# A minibinder against a YecA family protein

The target is a YecA family protein from Pseudomonadota, or possibly one domain of it.

Target sequence: MGEFEDMPTWAEAADVLFDAGLTTNPSELHGALMGLLGSGAPVSDGDMVPALERALGIECRGELVDLVQRLHRATVSAVRDSNYAFYPLLPEDDDDLEARLLSLGLWTTGFLTGFTQGVTIAGAGSEGVAPDTAEALKDFAVIAQVDSAEPETDDAERDFEELAEYVRFAALNTVENALQIQDGN

Starting minibinder: GPLTVRELAEKFRLRRIRSFLISALRANGIIDDEEEAGEMAQEILDDALADPDKSKSSWRVILESIKDAVKKYGLEPLLGNIEELKKRVA

All structures and binding effects described here are computed rather than measured.

## The flank and the main helix

The first step, R88->K, leaves the ranking about where it was. In this model, neither arginine nor lysine at this position in binder helix 5 keeps a steady hold on the target, and the charge is the same. The starting sequence remains the working design.

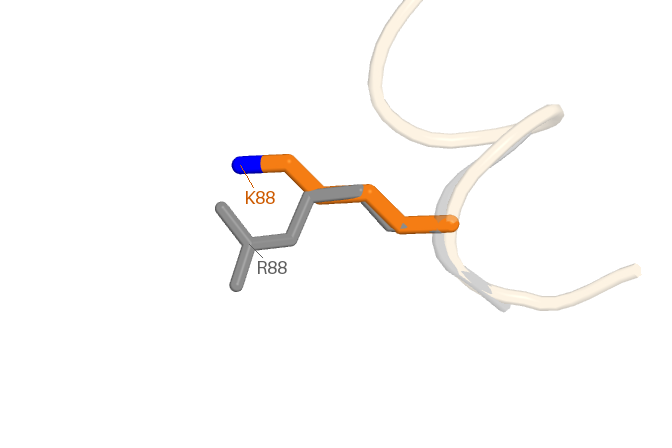
R88->K is shown with the old binder laid onto the new pose, the old side chain gray and the new one orange; target residues, blue in the close-ups, are too distant to appear. Dashes in these pictures mark polar contacts in a single prediction; the text goes by what most predictions agree on, which may be fewer bonds.

L8->V, in binder helix 1, is predicted to bind worse and is set aside. Leucine rests against a hydrophobic patch formed by target V142, V146 and L163. The valine variant cannot be placed on the target with confidence, so its contacts offer no explanation. One possibility is that valine, which branches close to the backbone, sits poorly in this helix.

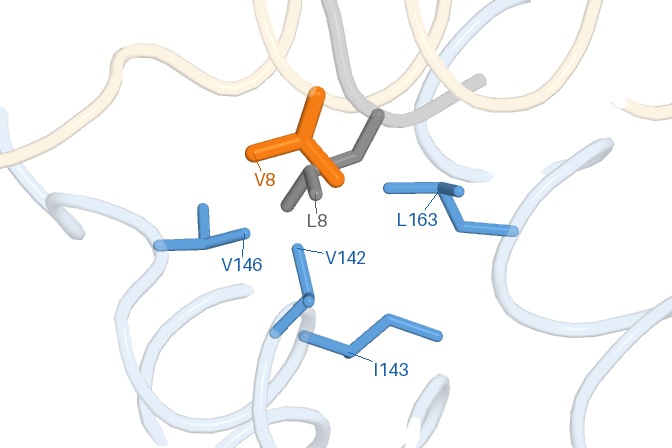
L8->V is shown with target V142, I143, V146 and L163.

## Around target F169

The paired change S19->A/W59->F scores far above the working design and replaces it. In helix 1, serine 19 has no lasting partner, whereas alanine lies against target Y166 and F169, with a backbone hydrogen bond to N173. In helix 4, tryptophan 59 leans on target E162 and hydrogen-bonds to it, while phenylalanine only grazes it. Binder A9 also gains contact with target E162, and binder R15 with target D139 and Y166. The smaller side chains may let helix 1 settle closer, but this step cannot divide the credit between them.

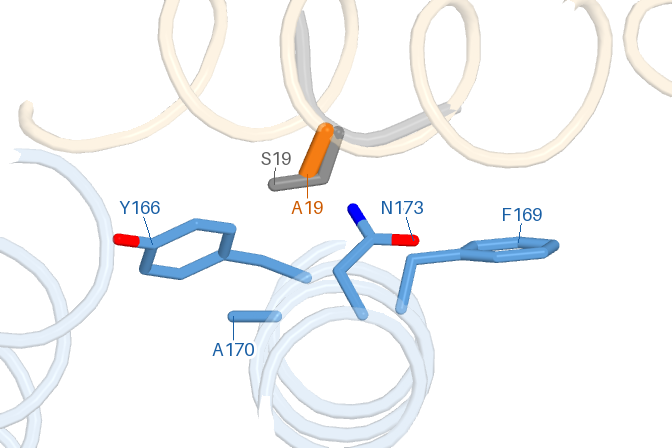
S19->A is shown with target Y166, F169, A170 and N173, the old binder laid onto the new pose.

S23->A, one turn further along helix 1, ranks higher and is carried forward. Both side chains touch target F169, and binder N81 gains contact with target Y84. A plausible reading is that a methyl group suits the aromatic surface better than a hydroxyl, which is costly to remove from water. Alanine also favors a helical backbone.

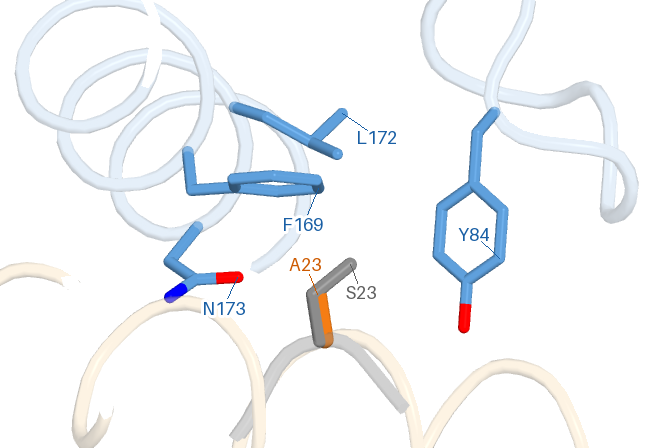
S23->A is shown with target Y84, F169, L172 and N173.

## The margins of the interface

R88->K, made now on the updated working design, scores about level with it and is not kept. Here the arginine reaches target E165 and forms a salt bridge. Lysine preserves that bridge and adds a hydrogen bond to target Y87, and both residues lie near the like charge of target R168. Either positive side chain appears to serve.

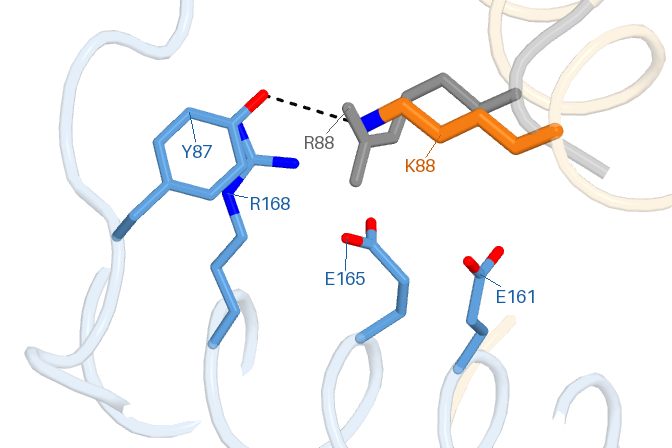
R88->K is shown with target Y87, E161, E165 and R168.

With L3->H, in the binder's opening loop, predicted binding is essentially unchanged, and leucine stays. The main-chain hydrogen bond to target D147 persists. Histidine adds a similar bond to target Q145 and touches V142, while binder L8 reaches target I143. These extra contacts bring no evident benefit.

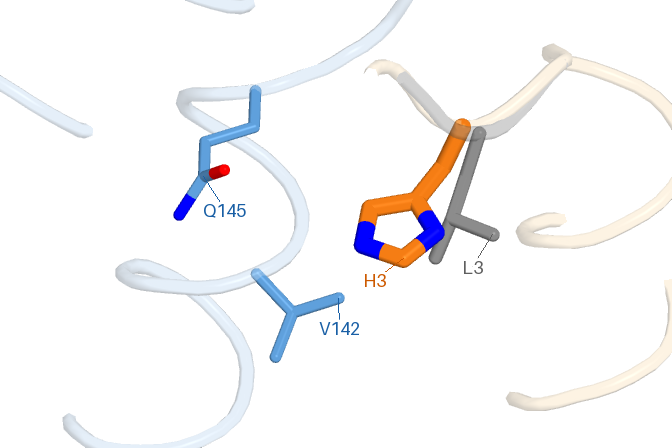
L3->H is shown with target V142 and Q145.

R13->V/L85->Y ranks lower, and both changes are dropped. Valine at position 13 in helix 1 gives up the arginine's salt bridge to target E162 and finds no other partner. In helix 5, tyrosine 85 merely brushes target E165, as leucine does. The lost bridge or valine's weak helical preference could account for the decline, although a cost from the bulkier tyrosine cannot be excluded.

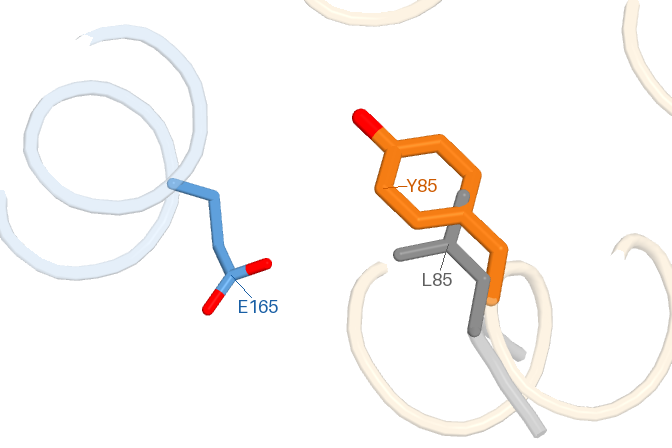
L85->Y is shown with target E165.

V5->K/I22->R is predicted to bind far worse, so the working design stands. At the start of helix 1, valine 5 nestles among target L101, E150, D159 and F160. Lysine loses F160 but reaches target L97 and A156, with a salt bridge and a backbone hydrogen bond to E150. Further along, arginine 22 retains isoleucine's contact with target N173 and pairs with D132, and binder R18 pairs with target E135.

The added contacts do not explain the decline. Placing a charge in the partly hydrophobic site around binder position 5 may cost more than the new bridges repay, but neither change is tested alone.

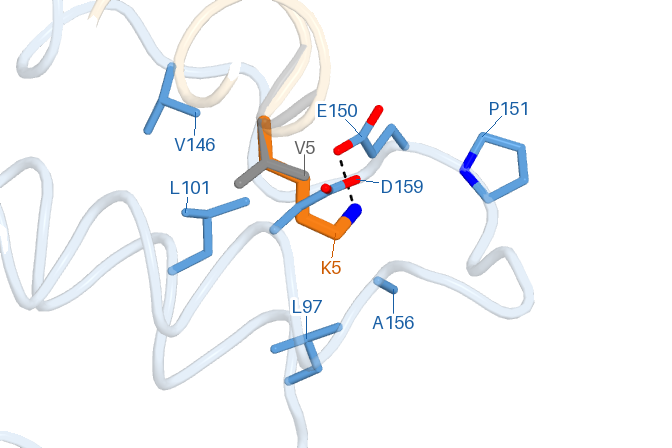
V5->K is shown with target L97, L101, V146, E150, A156 and D159.

## Facing target Y166

R16->A, in the middle of helix 1, ranks far higher and becomes the working design. Arginine stretches across target E162, E165 and Y166 and forms a salt bridge with E162. Alanine touches only Y166, but other binder helices now engage: F59 settles against target E162, L85 against target E165, and V89 against target E161. The long arginine probably acts as a wedge, holding the surfaces apart despite its complementary charge.

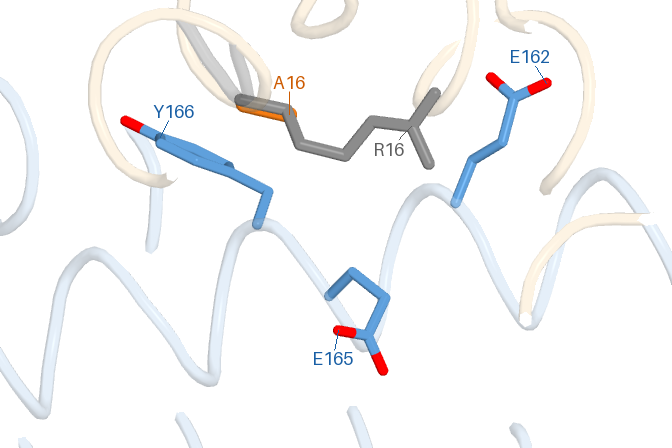
R16->A is shown with target E162, E165 and Y166.

The reversal A19->S makes little difference to the ranking, and alanine is retained. Serine keeps the contact with target F169 and the backbone hydrogen bond to N173, though it loses Y166. This tolerance suggests that W59->F supplies much of the earlier paired gain. The inference is tentative, because binder positions 16 and 23 have changed in between.

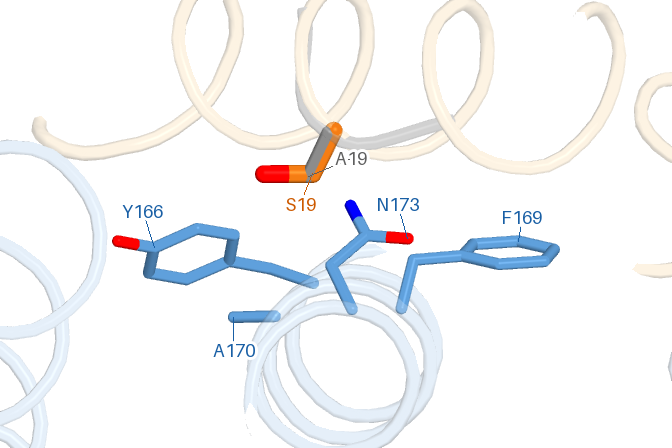
A19->S is shown with target Y166, F169, A170 and N173.

A16->R/N81->M scores far below the working design and is discarded. The restored arginine still meets target Y166 and bridges to E162 and E165. However, binder R13 and F59 lose their hold on target E162, and binder L85 parts from target E165. In helix 5, methionine 81 stays against target Y84 without asparagine's hydrogen bond, and elsewhere binder D32 gains a backbone hydrogen bond to target Q180. The losses fit the idea of arginine as a wedge, though the methionine may share the blame.

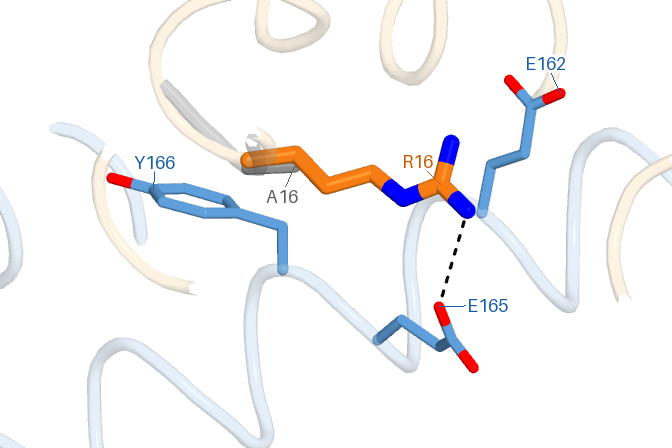
A16->R is shown with target E162, E165 and Y166.

## The binder's N-terminal contacts

L8->A ranks alongside the working design and is not adopted. Leucine touches target V146 and L163, while alanine reaches only L163. Binder L3 gains contact with target V142, as binder P2 and V89 lose target D147 and E161, respectively. Since an even smaller residue is tolerated, lost bulk is a poor explanation for the earlier result with valine. Its branched shape may matter more, or the present interface may be more forgiving.

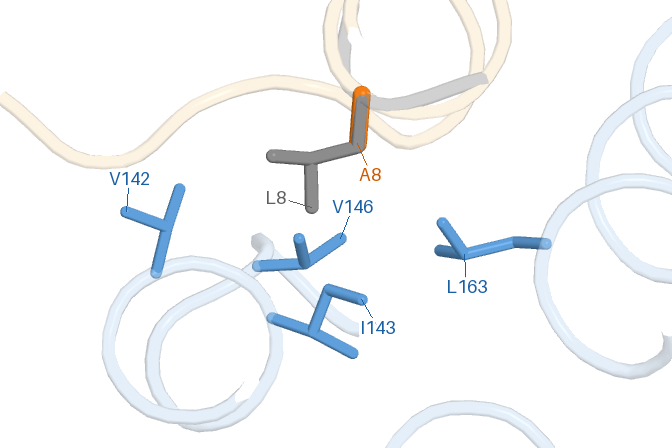
L8->A is shown with target V142, I143, V146 and L163.

V5->Y is predicted to bind about as well as the working design, which keeps its valine. Tyrosine holds on to target L101 and F160, trades E150 and D159 for L104, V146 and L163, and hydrogen-bonds to the backbone of L101. Binder L8 gains target I143, while binder P2 loses target D147. The site seems to have room for a large uncharged side chain without rewarding it.

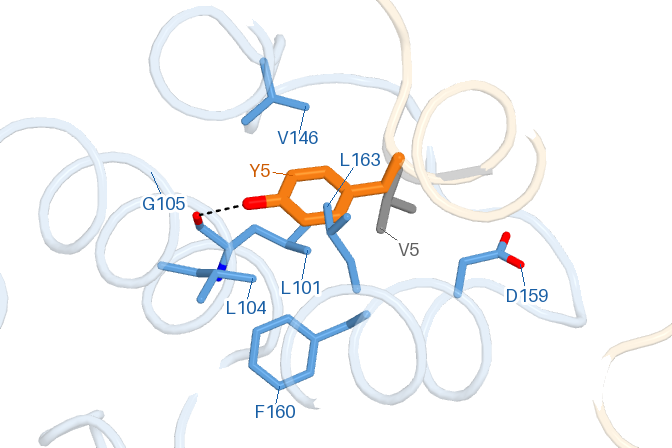
V5->Y is shown with target L101, L104, V146, D159, F160 and L163.

The ranking also holds steady for R6->N, and arginine stays. Near the start of helix 1, its salt bridges to target D155 and D159 give way to a hydrogen bond from asparagine to D159. The bridges may be worth little overall, as is common where water competes for charged groups.

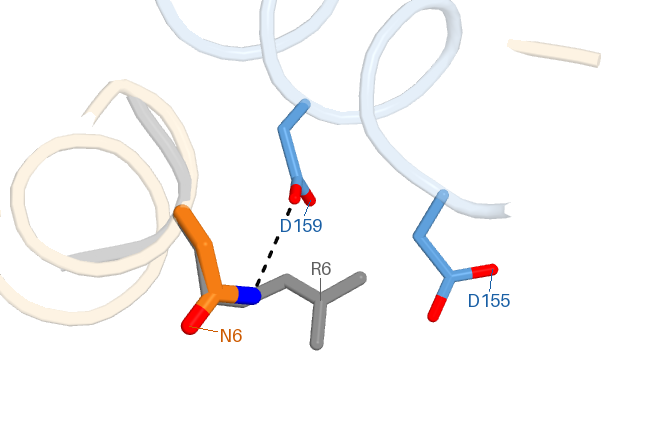
R6->N is shown with target D155 and D159.

L3->I scores on a par with the working design and is left out. Both residues make the same main-chain hydrogen bond to target D147. Together with the histidine variant, this suggests that the loop position contributes chiefly through its backbone.

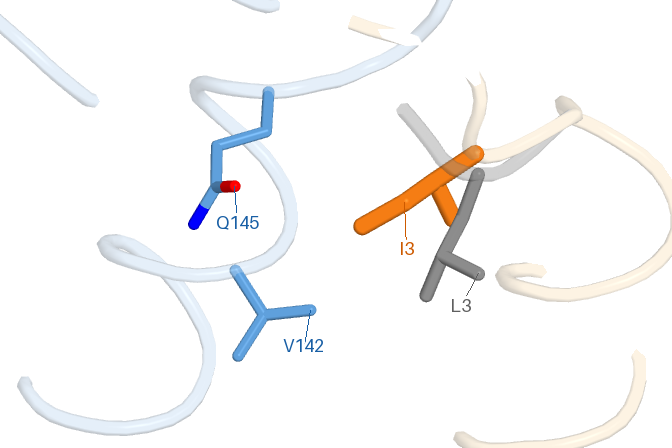
L3->I is shown with target V142 and Q145.

## The polar patch at target N177

R26->S/E34->N has no clear effect on predicted binding and is not carried forward. Late in helix 1, arginine 26 lies along target E176 and hydrogen-bonds to N177 and Q180, whereas serine bonds only to E176. In helix 2, asparagine 34 removes a negative charge near target D132. It still touches target N177, but its hydrogen bond shifts from that residue to the backbone of N173. Gains and losses may cancel, or this patch may accept several polar arrangements.

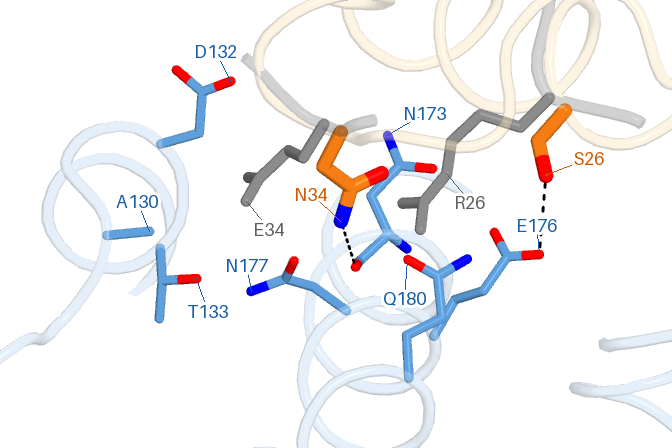
R26->S/E34->N is shown with target D132, N173, E176, N177 and Q180.

## The interface as a whole

The best design carries R16->A/S19->A/S23->A/W59->F. It ranks far above the start, and its interface is predicted with confidence.

Best design: GPLTVRELAEKFRLRAIRAFLIAALRANGIIDDEEEAGEMAQEILDDALADPDKSKSSFRVILESIKDAVKKYGLEPLLGNIEELKKRVA

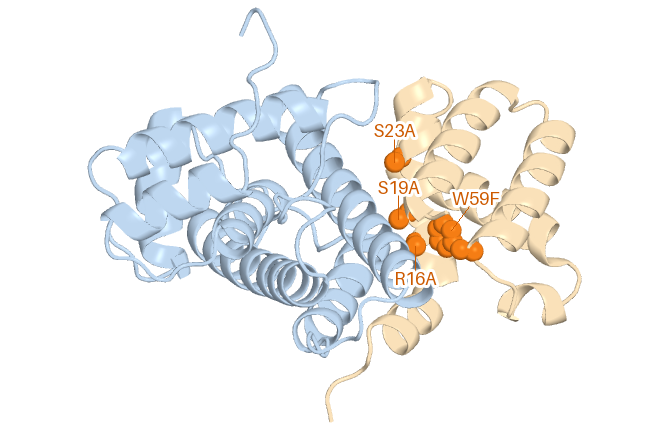
The whole complex is shown with the target pale blue, the binder pale orange and the side chains of R16->A/S19->A/S23->A/W59->F as orange spheres.

The predictions favor a binder whose first helix lies close along the target, supported by helices 4 and 5. Binder V5, L8 and F12 cover a largely hydrophobic surface that includes target L101, V142, I143, V146, F160 and L163. Position 5 accepts valine or tyrosine, and position 8 leucine or alanine, while F12 is never varied. Opposite target Y166 and F169, small side chains are favored: alanine at binder position 16 above all, alanine at 23, and alanine or serine at 19. At binder position 59, phenylalanine appears preferable to tryptophan, on indirect evidence.

Around this center, binder R6, R13, R15, R18 and R88 meet acidic target residues, although position 6 does as well with asparagine and position 88 with lysine. Binder position 3 seems mainly to need its backbone bond, and positions 26 and 34 tolerate another polar pair.

The predictions argue against arginine at binder position 16 and valine at 8. They also disfavor positive charges placed together at 5 and 22, and valine at 13 combined with tyrosine at 85. Acidic as this target is, a close fit at the center is predicted to do more for binding than additional salt bridges.